# A helical binder for the strand face of a TRAPP subunit 2-like protein

The surface in question is a greasy sheet with a polar rim. Strands of the target present aliphatic and aromatic side chains side by side, and the loops around them add backbone groups, a few charged residues and more hydrophobic ones. A binder here has to cover the oily middle and still satisfy the polar edge.

The target is trafficking protein particle complex subunit 2-like protein from the fly Glossina, possibly a single domain of it. TRAPP complexes help tether transport vesicles to membranes.

Target sequence: MAVCIAIIGKDNAPLYISIANIDKELDMQYRVHAALDVVEEKCQFINKATPESKELYLGMLYSTEAHKIYGFITNTKIKFILVMDSENVALRENEVRAVSKYM

The binder is a 74-residue miniprotein with two helices, called helix 1 and helix 2 below.

Starting binder sequence: MKLSKEERERLRRIAKELVRLANKAVDKAEKIYEEKGLGDEELEYEILSSIVKMLRPVIRRAEEFLKRLERRRG

Structures and affinities here are all model predictions, not measurements, and experiments might show something different. The starting design had no predicted placement on the target that could be trusted, so its contacts could not be read. Each mutant was compared with the template, meaning the best design so far.

## Helix 1 and the strand face

The first mutant carried V19→S, in helix 1. Predicted affinity was essentially unchanged, and the template stayed as it was. In the mutant, S19 rested against the target's I5. What V19 had touched was unknown, so the contacts do not say why the exchange was neutral.

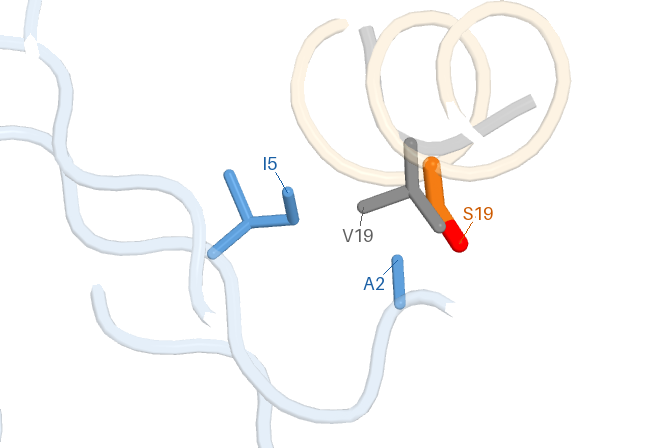
V19→S in helix 1, with the old side chain in gray, the new one in orange and the target's A2 and I5 in blue. Each close-up shows one of several predicted models, with close polar atoms joined by dashes; the discussion ignores those that don't recur across predictions.

The next replacement, L18→K, put a positive charge on helix 1 in place of an oily side chain. Predicted affinity was lower, and L18 was kept. Neither version had a trustworthy placement. A charged side chain may suit a greasy surface poorly, but no contact was available to confirm that this was the cause.

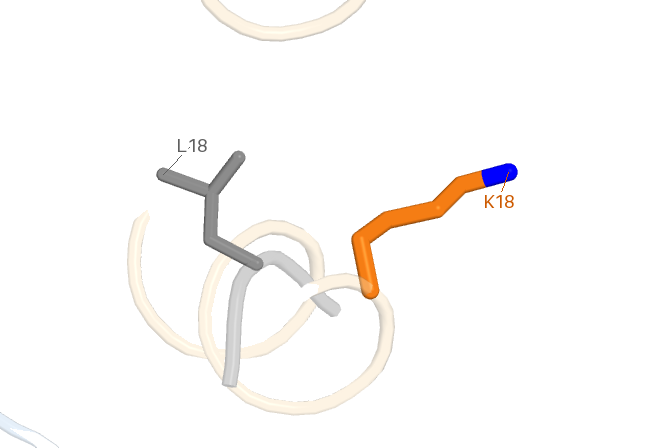
L18→K in helix 1, with the old binder laid onto the new pose and no target residue close enough to be drawn.

L11→I, also in helix 1, exchanged one aliphatic side chain for another of the same size. Predicted affinity was lower, so the template did not change. With no reliable placement before or after, the contacts leave this result unexplained.

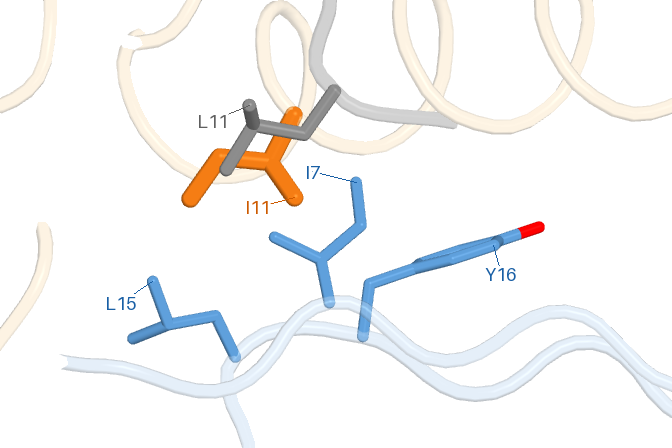
L11→I in helix 1, shown near the target's I7, L15 and Y16.

Two replacements came together in the following mutant: L18→Y in helix 1 + E63→F in helix 2. This pair gave lower predicted affinity and was not carried forward. Both introduced aromatic rings, one of them in place of a negative charge. The placement was again uncertain, and the result cannot be assigned to either residue.

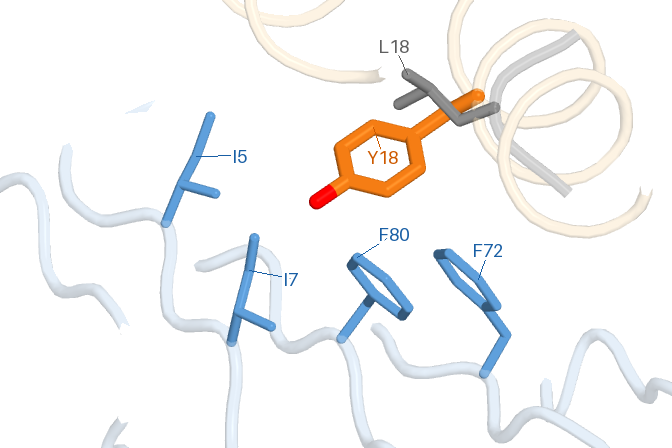
L18→Y in helix 1, with the old binder laid onto the new pose near the target's I5, I7, F72 and F80.

## Helix 2 and the ends of the chain

A62→V added a little bulk to helix 2. The predicted affinity fell, and A62 stayed. No dependable contacts existed for either side chain, so whether the extra size met the target or the binder's own helix 1 remained open.

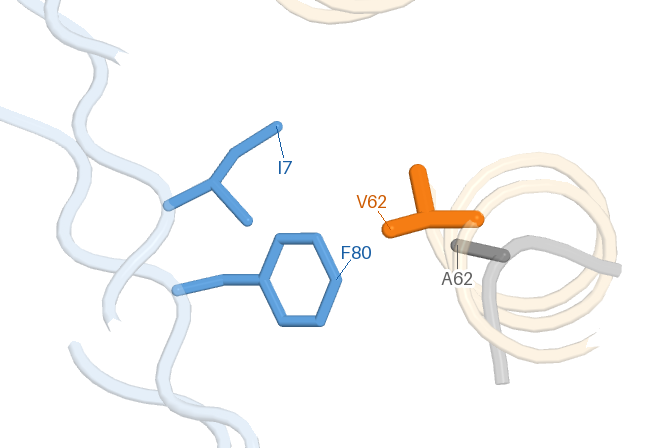
A62→V in helix 2, shown near the target's I7 and F80.

In the L55→E mutant, a hydrophobic residue of helix 2 became an acid. Predicted affinity was lower, and the template kept L55. Burying a negative charge among oily side chains is usually costly, which may be relevant, but the uncertain placement left that as a guess.

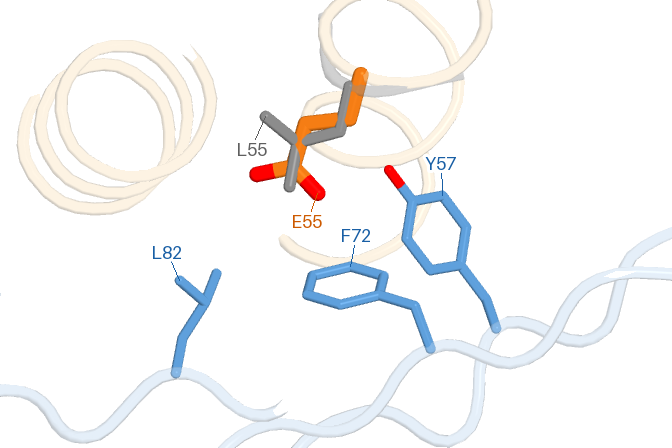
L55→E in helix 2, shown near the target's Y57, F72 and L82.

E70→D, near the end of helix 2, shortened an acidic side chain while keeping its charge. Predicted affinity was about the same, and E70 was retained. The unchanged charge is a plausible reason for the small effect, although no trusted contact could be read on either side.

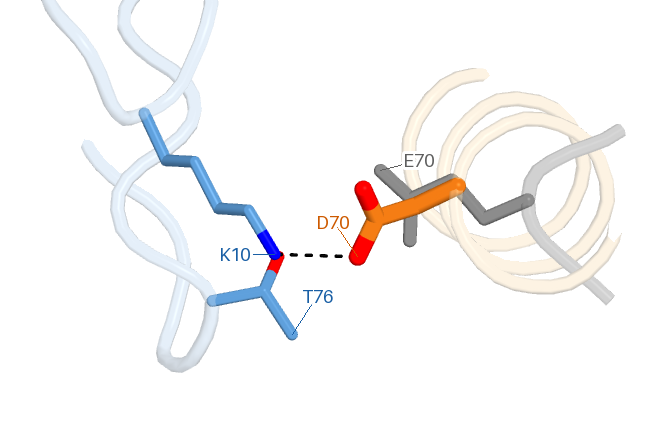
E70→D in helix 2, shown near the target's K10 and T76.

Another paired mutant combined L3→H, in the loop before helix 1, + E70→A in helix 2. Its predicted affinity was lower than the template's, and neither change was kept. One replacement exchanged an oily side chain for a more polar one, and the other erased a charge. Without a reliable placement, their separate contributions could not be told apart.

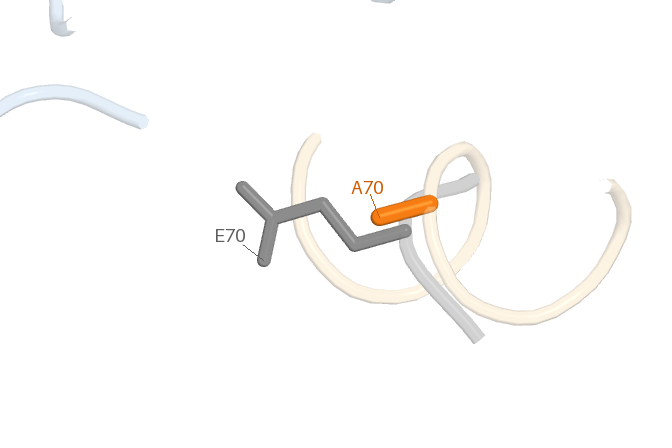
E70→A in helix 2, with the old binder laid onto the new pose and no target residue close enough to be drawn.

## Y70 and the hydrophobic strands

The next mutant joined L48→D in helix 2 + G74→N at the chain's end. Predicted affinity was much higher, and both replacements entered the template. The complex now had a placement that could be read. D48 formed a hydrogen bond with the target's Y70 and rested against its ring, while N74 formed a hydrogen bond with the target's K10. Polar side chains probably suited these two spots, where a tyrosine and a lysine offered polar partners. The two changes were never separated, so they share the credit.

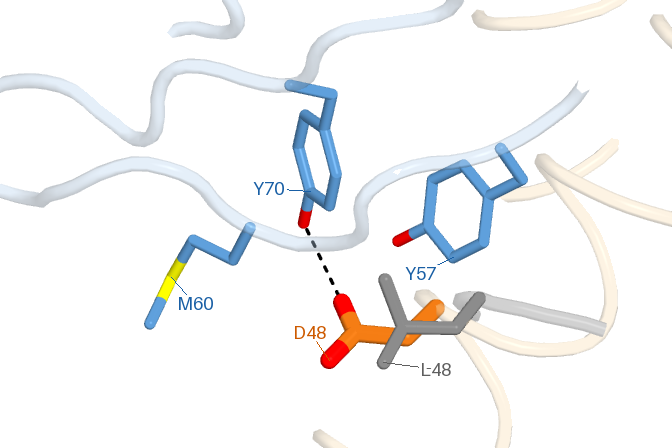
L48→D in helix 2, shown near the target's Y57, M60 and Y70.

I59→T then replaced a branched aliphatic residue of helix 2 with a smaller, more polar one. Predicted affinity was much lower, and I59 stayed. In the template, I59 lay against the target's F72 and F80; T59 kept only F80. L18 gained a contact with the target's I5, which evidently did not make up the difference. The likely reason is lost hydrophobic cover over the two phenylalanines.

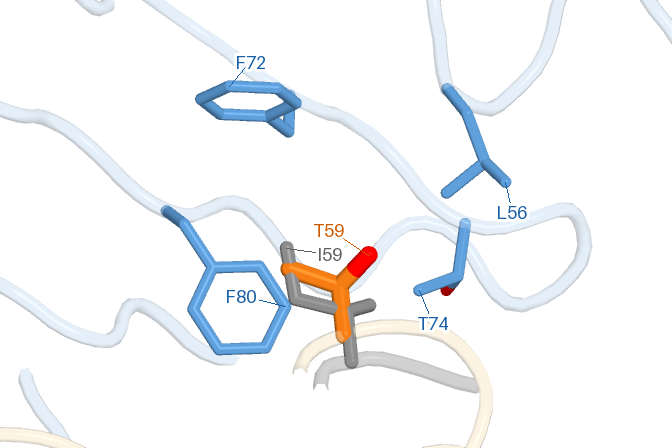
I59→T in helix 2, shown near the target's L56, F72, T74 and F80.

With I47→L, helix 2 kept an aliphatic side chain of equal size but different shape. Predicted affinity was lower, and the change was dropped. Residue 47 itself only grazed the target's Y70 in both versions. The differences lay elsewhere: D48 lost its hydrogen bond to Y70 but met Y57, L11 left I7, E70 left K10, and E63 reached T74. A slight repositioning could account for this, though the contacts do not show how residue 47 would have caused it.

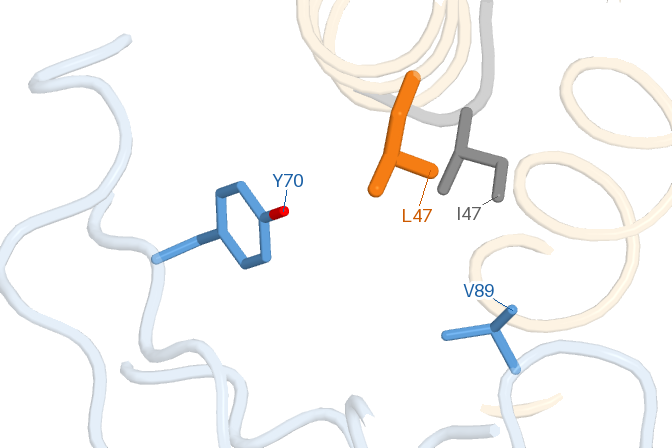
I47→L in helix 2, shown near the target's Y70 and V89.

Two helix 1 positions changed at once in the next mutant, A15→G + V26→L. Predicted affinity was much lower, and the template was left alone. A15 had been resting against the target's I5 and Y16, and V26 had lightly met M84. The mutant no longer had a trustworthy placement, so neither contact could be confirmed. Glycine has no side chain with which to cover I5 and Y16, which may have mattered, but the pairing prevents blaming either change alone.

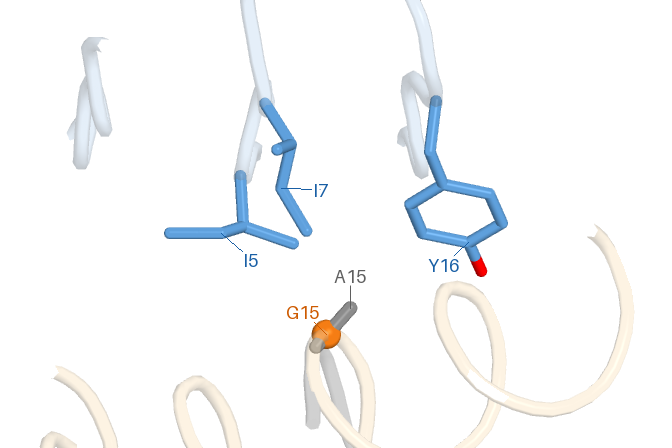
A15→G in helix 1, shown near the target's I5, I7 and Y16.

## The Y57 loop beside helix 2

V52→G stripped a side chain from helix 2. Predicted affinity was much higher, and G52 joined the template. V52 had lain against the target's Y57; G52 made only light contact with Y57 and F72. Its neighbor D48 now bonded to Y57 through both its backbone and its side chain, giving up the hydrogen bond to Y70. L18 gained I5 while A15 lost it. Removing the bulk of valine may have let helix 2 settle against Y57 in a more favorable way.

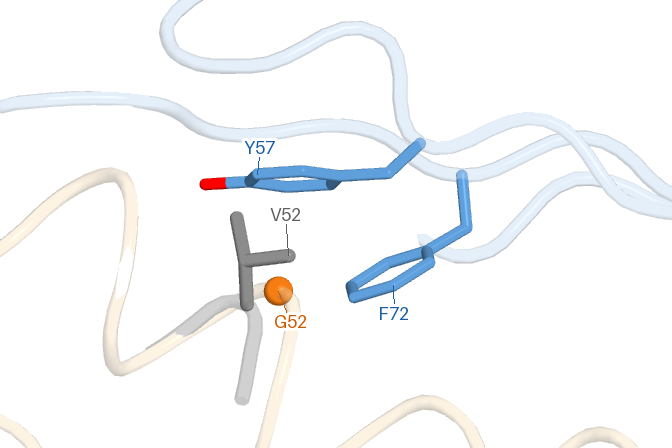
V52→G in helix 2, shown near the target's Y57 and F72.

D48→E lengthened the acidic side chain at position 48. Predicted affinity was essentially unchanged, and D48 remained. In the template, D48 bonded to Y57 through backbone and side chain, and its side chain also bonded to the backbone of the target's M60. E48 kept the backbone bond to Y57 and the bond to M60, lost the side-chain bond to Y57, and gained contact with G59. The shared negative charge probably explains why so much was preserved.

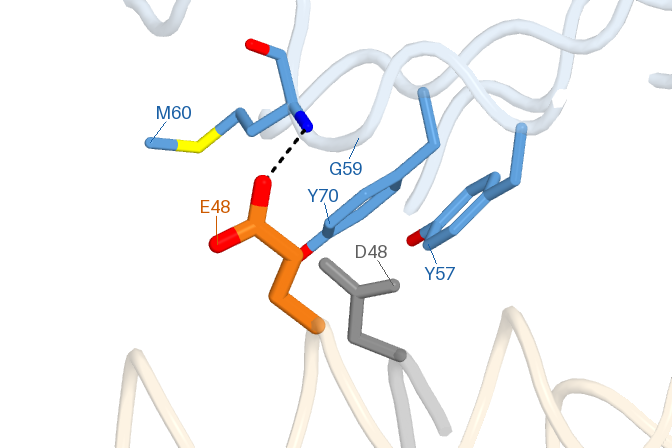
D48→E in helix 2, shown near the target's Y57, G59, M60 and Y70.

The following mutant paired L11→K in helix 1 + D48→E in helix 2. Predicted affinity was much lower, and neither was adopted. L11 had covered the target's I7, L15 and Y16, whereas K11 touched only Y16. The binder also shifted on the target: R73 lost its salt bridge with D11 and its contact with L15, and E70 moved off I78. Since D48→E alone had been nearly neutral, most of the loss probably came with K11, whose charge suits that oily patch poorly.

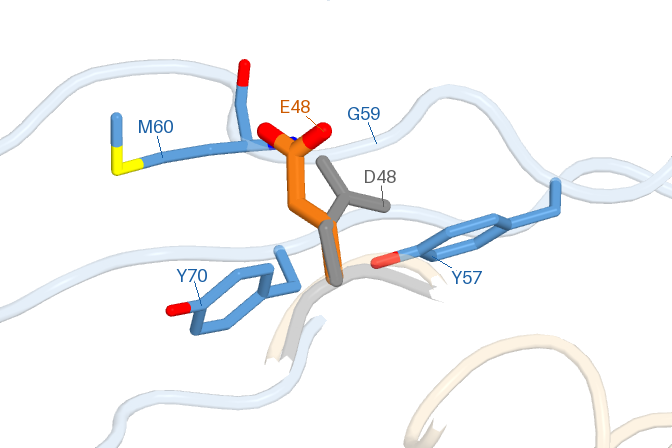
D48→E in helix 2, from the mutant that also carried L11→K, shown near the target's Y57, G59, M60 and Y70.

I51→F placed an aromatic ring in the middle of helix 2. Predicted affinity was lower, so I51 stayed. I51 had touched the target's Y57, Y70, F72 and L82; F51 exchanged F72 for M84. E44 gained a hydrogen bond to Y70 and E63 met T74, but D48 lost its backbone bond to Y57, its bond to the M60 backbone and its contact with Y70. The larger ring may have fitted less well and disturbed D48.

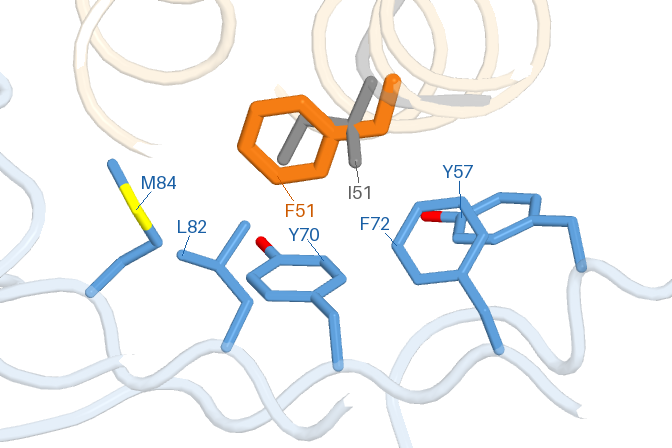
I51→F in helix 2, shown near the target's Y57, Y70, F72, L82 and M84.

I51→Q tested the same site with a polar side chain. Predicted affinity was much lower, and the template again kept isoleucine. Q51 formed a hydrogen bond with Y57 and still met Y57 and Y70, but it lost F72 and L82. D48 lost its bond to the M60 backbone and its contact with Y70, and E70 lost a bond to the K10 backbone. One new hydrogen bond probably could not repay the lost hydrophobic cover.

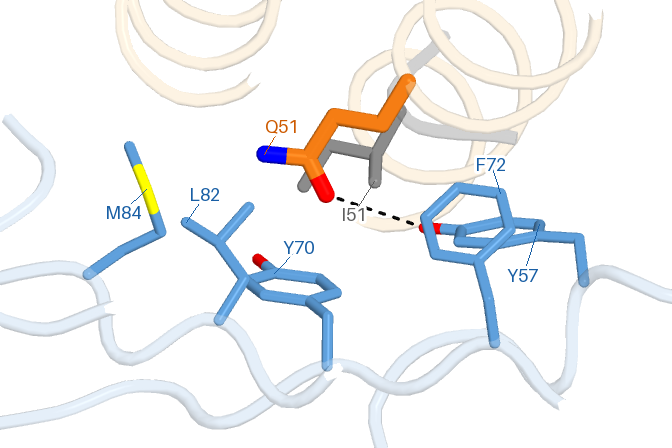
I51→Q in helix 2, shown near the target's Y57, Y70, F72, L82 and M84.

## The L56 edge

R56→T replaced a long, charged side chain of helix 2 with a short, uncharged one. Predicted affinity was higher, and T56 was carried forward. R56 had only brushed the target's E55 and F72. T56 rested against the target's L56, and the binder's I59 and R60 also reached that leucine. D48 gave up its bond to the M60 backbone. The smaller side chain may have made room for L56 to be covered.

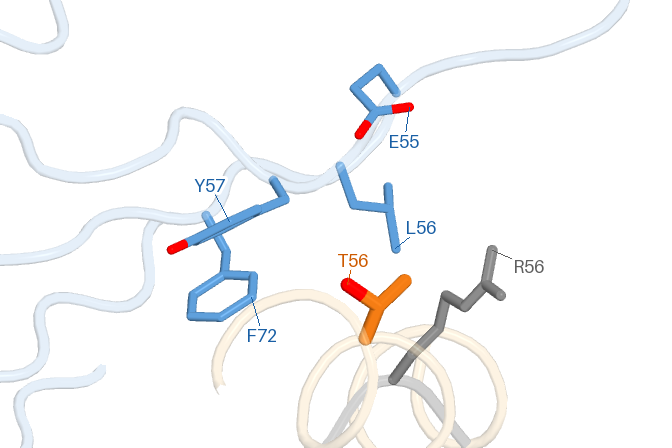
R56→T in helix 2, shown near the target's E55, L56, Y57 and F72.

The best design overall therefore carried L48→D, G74→N, V52→G and R56→T. Its predicted affinity was much higher than the starting design's, and its modelled interface was confident.

Final binder sequence: MKLSKEERERLRRIAKELVRLANKAVDKAEKIYEEKGLGDEELEYEIDSSIGKMLTPVIRRAEEFLKRLERRRN

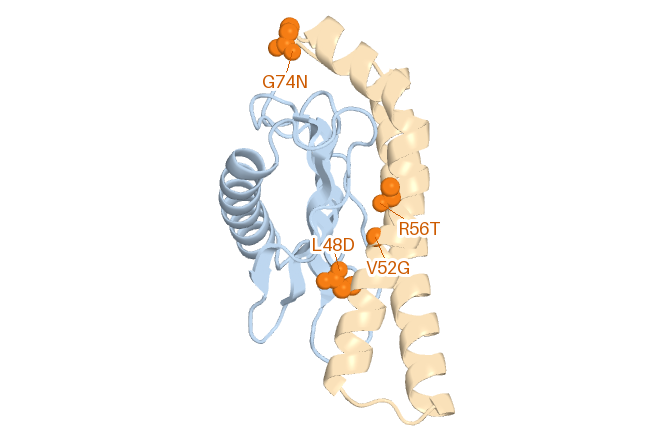
The whole final complex, with the target in pale blue, the binder in pale orange and the side chains that differ from the start as orange spheres.

## What this target wants from a binder

The predictions favor a hydrophobic stripe along both helices. In helix 2, I51 covers the target's Y57, Y70, F72 and L82, and I59 covers L56, F72 and F80. Isoleucine was favored over phenylalanine or glutamine at 51, and over threonine at 59. L55 meets F72, and an acid there was predicted to be worse, though that comparison lacked a reliable placement.

In helix 1, L11 sits over I7, L15 and Y16, and L18 over I5 and F80. Leucine was favored at both positions, with some doubt: the L11→K and L18→Y mutants each carried a second change, and the other comparisons had no trusted placement. Position 19 appears tolerant, since valine and serine came out about equal. A15 is best left alone until glycine is tested there without a partner.

Small side chains are favored where helix 2 passes the loop holding L56 and Y57: glycine at 52 and threonine at 56. Bulk at the first and a long charged chain at the second were predicted to be worse.

Polar groups belong at the rim. An acid at 48 can bond to Y57, and aspartate and glutamate were nearly interchangeable. The advantage of aspartate over the original leucine was seen only alongside G74→N, and N74 has no clear contact in the final model, so its value is uncertain. E44 pairs with K68, and R73 with D11. E70 bonds to the K10 backbone but lies near the like-charged D11; aspartate did about as well there in the starting design.

What the predictions advise against is polarity or charge over the oily strands, and extra bulk beside Y57. They also suggest that a new hydrogen bond is a poor trade for lost hydrophobic cover.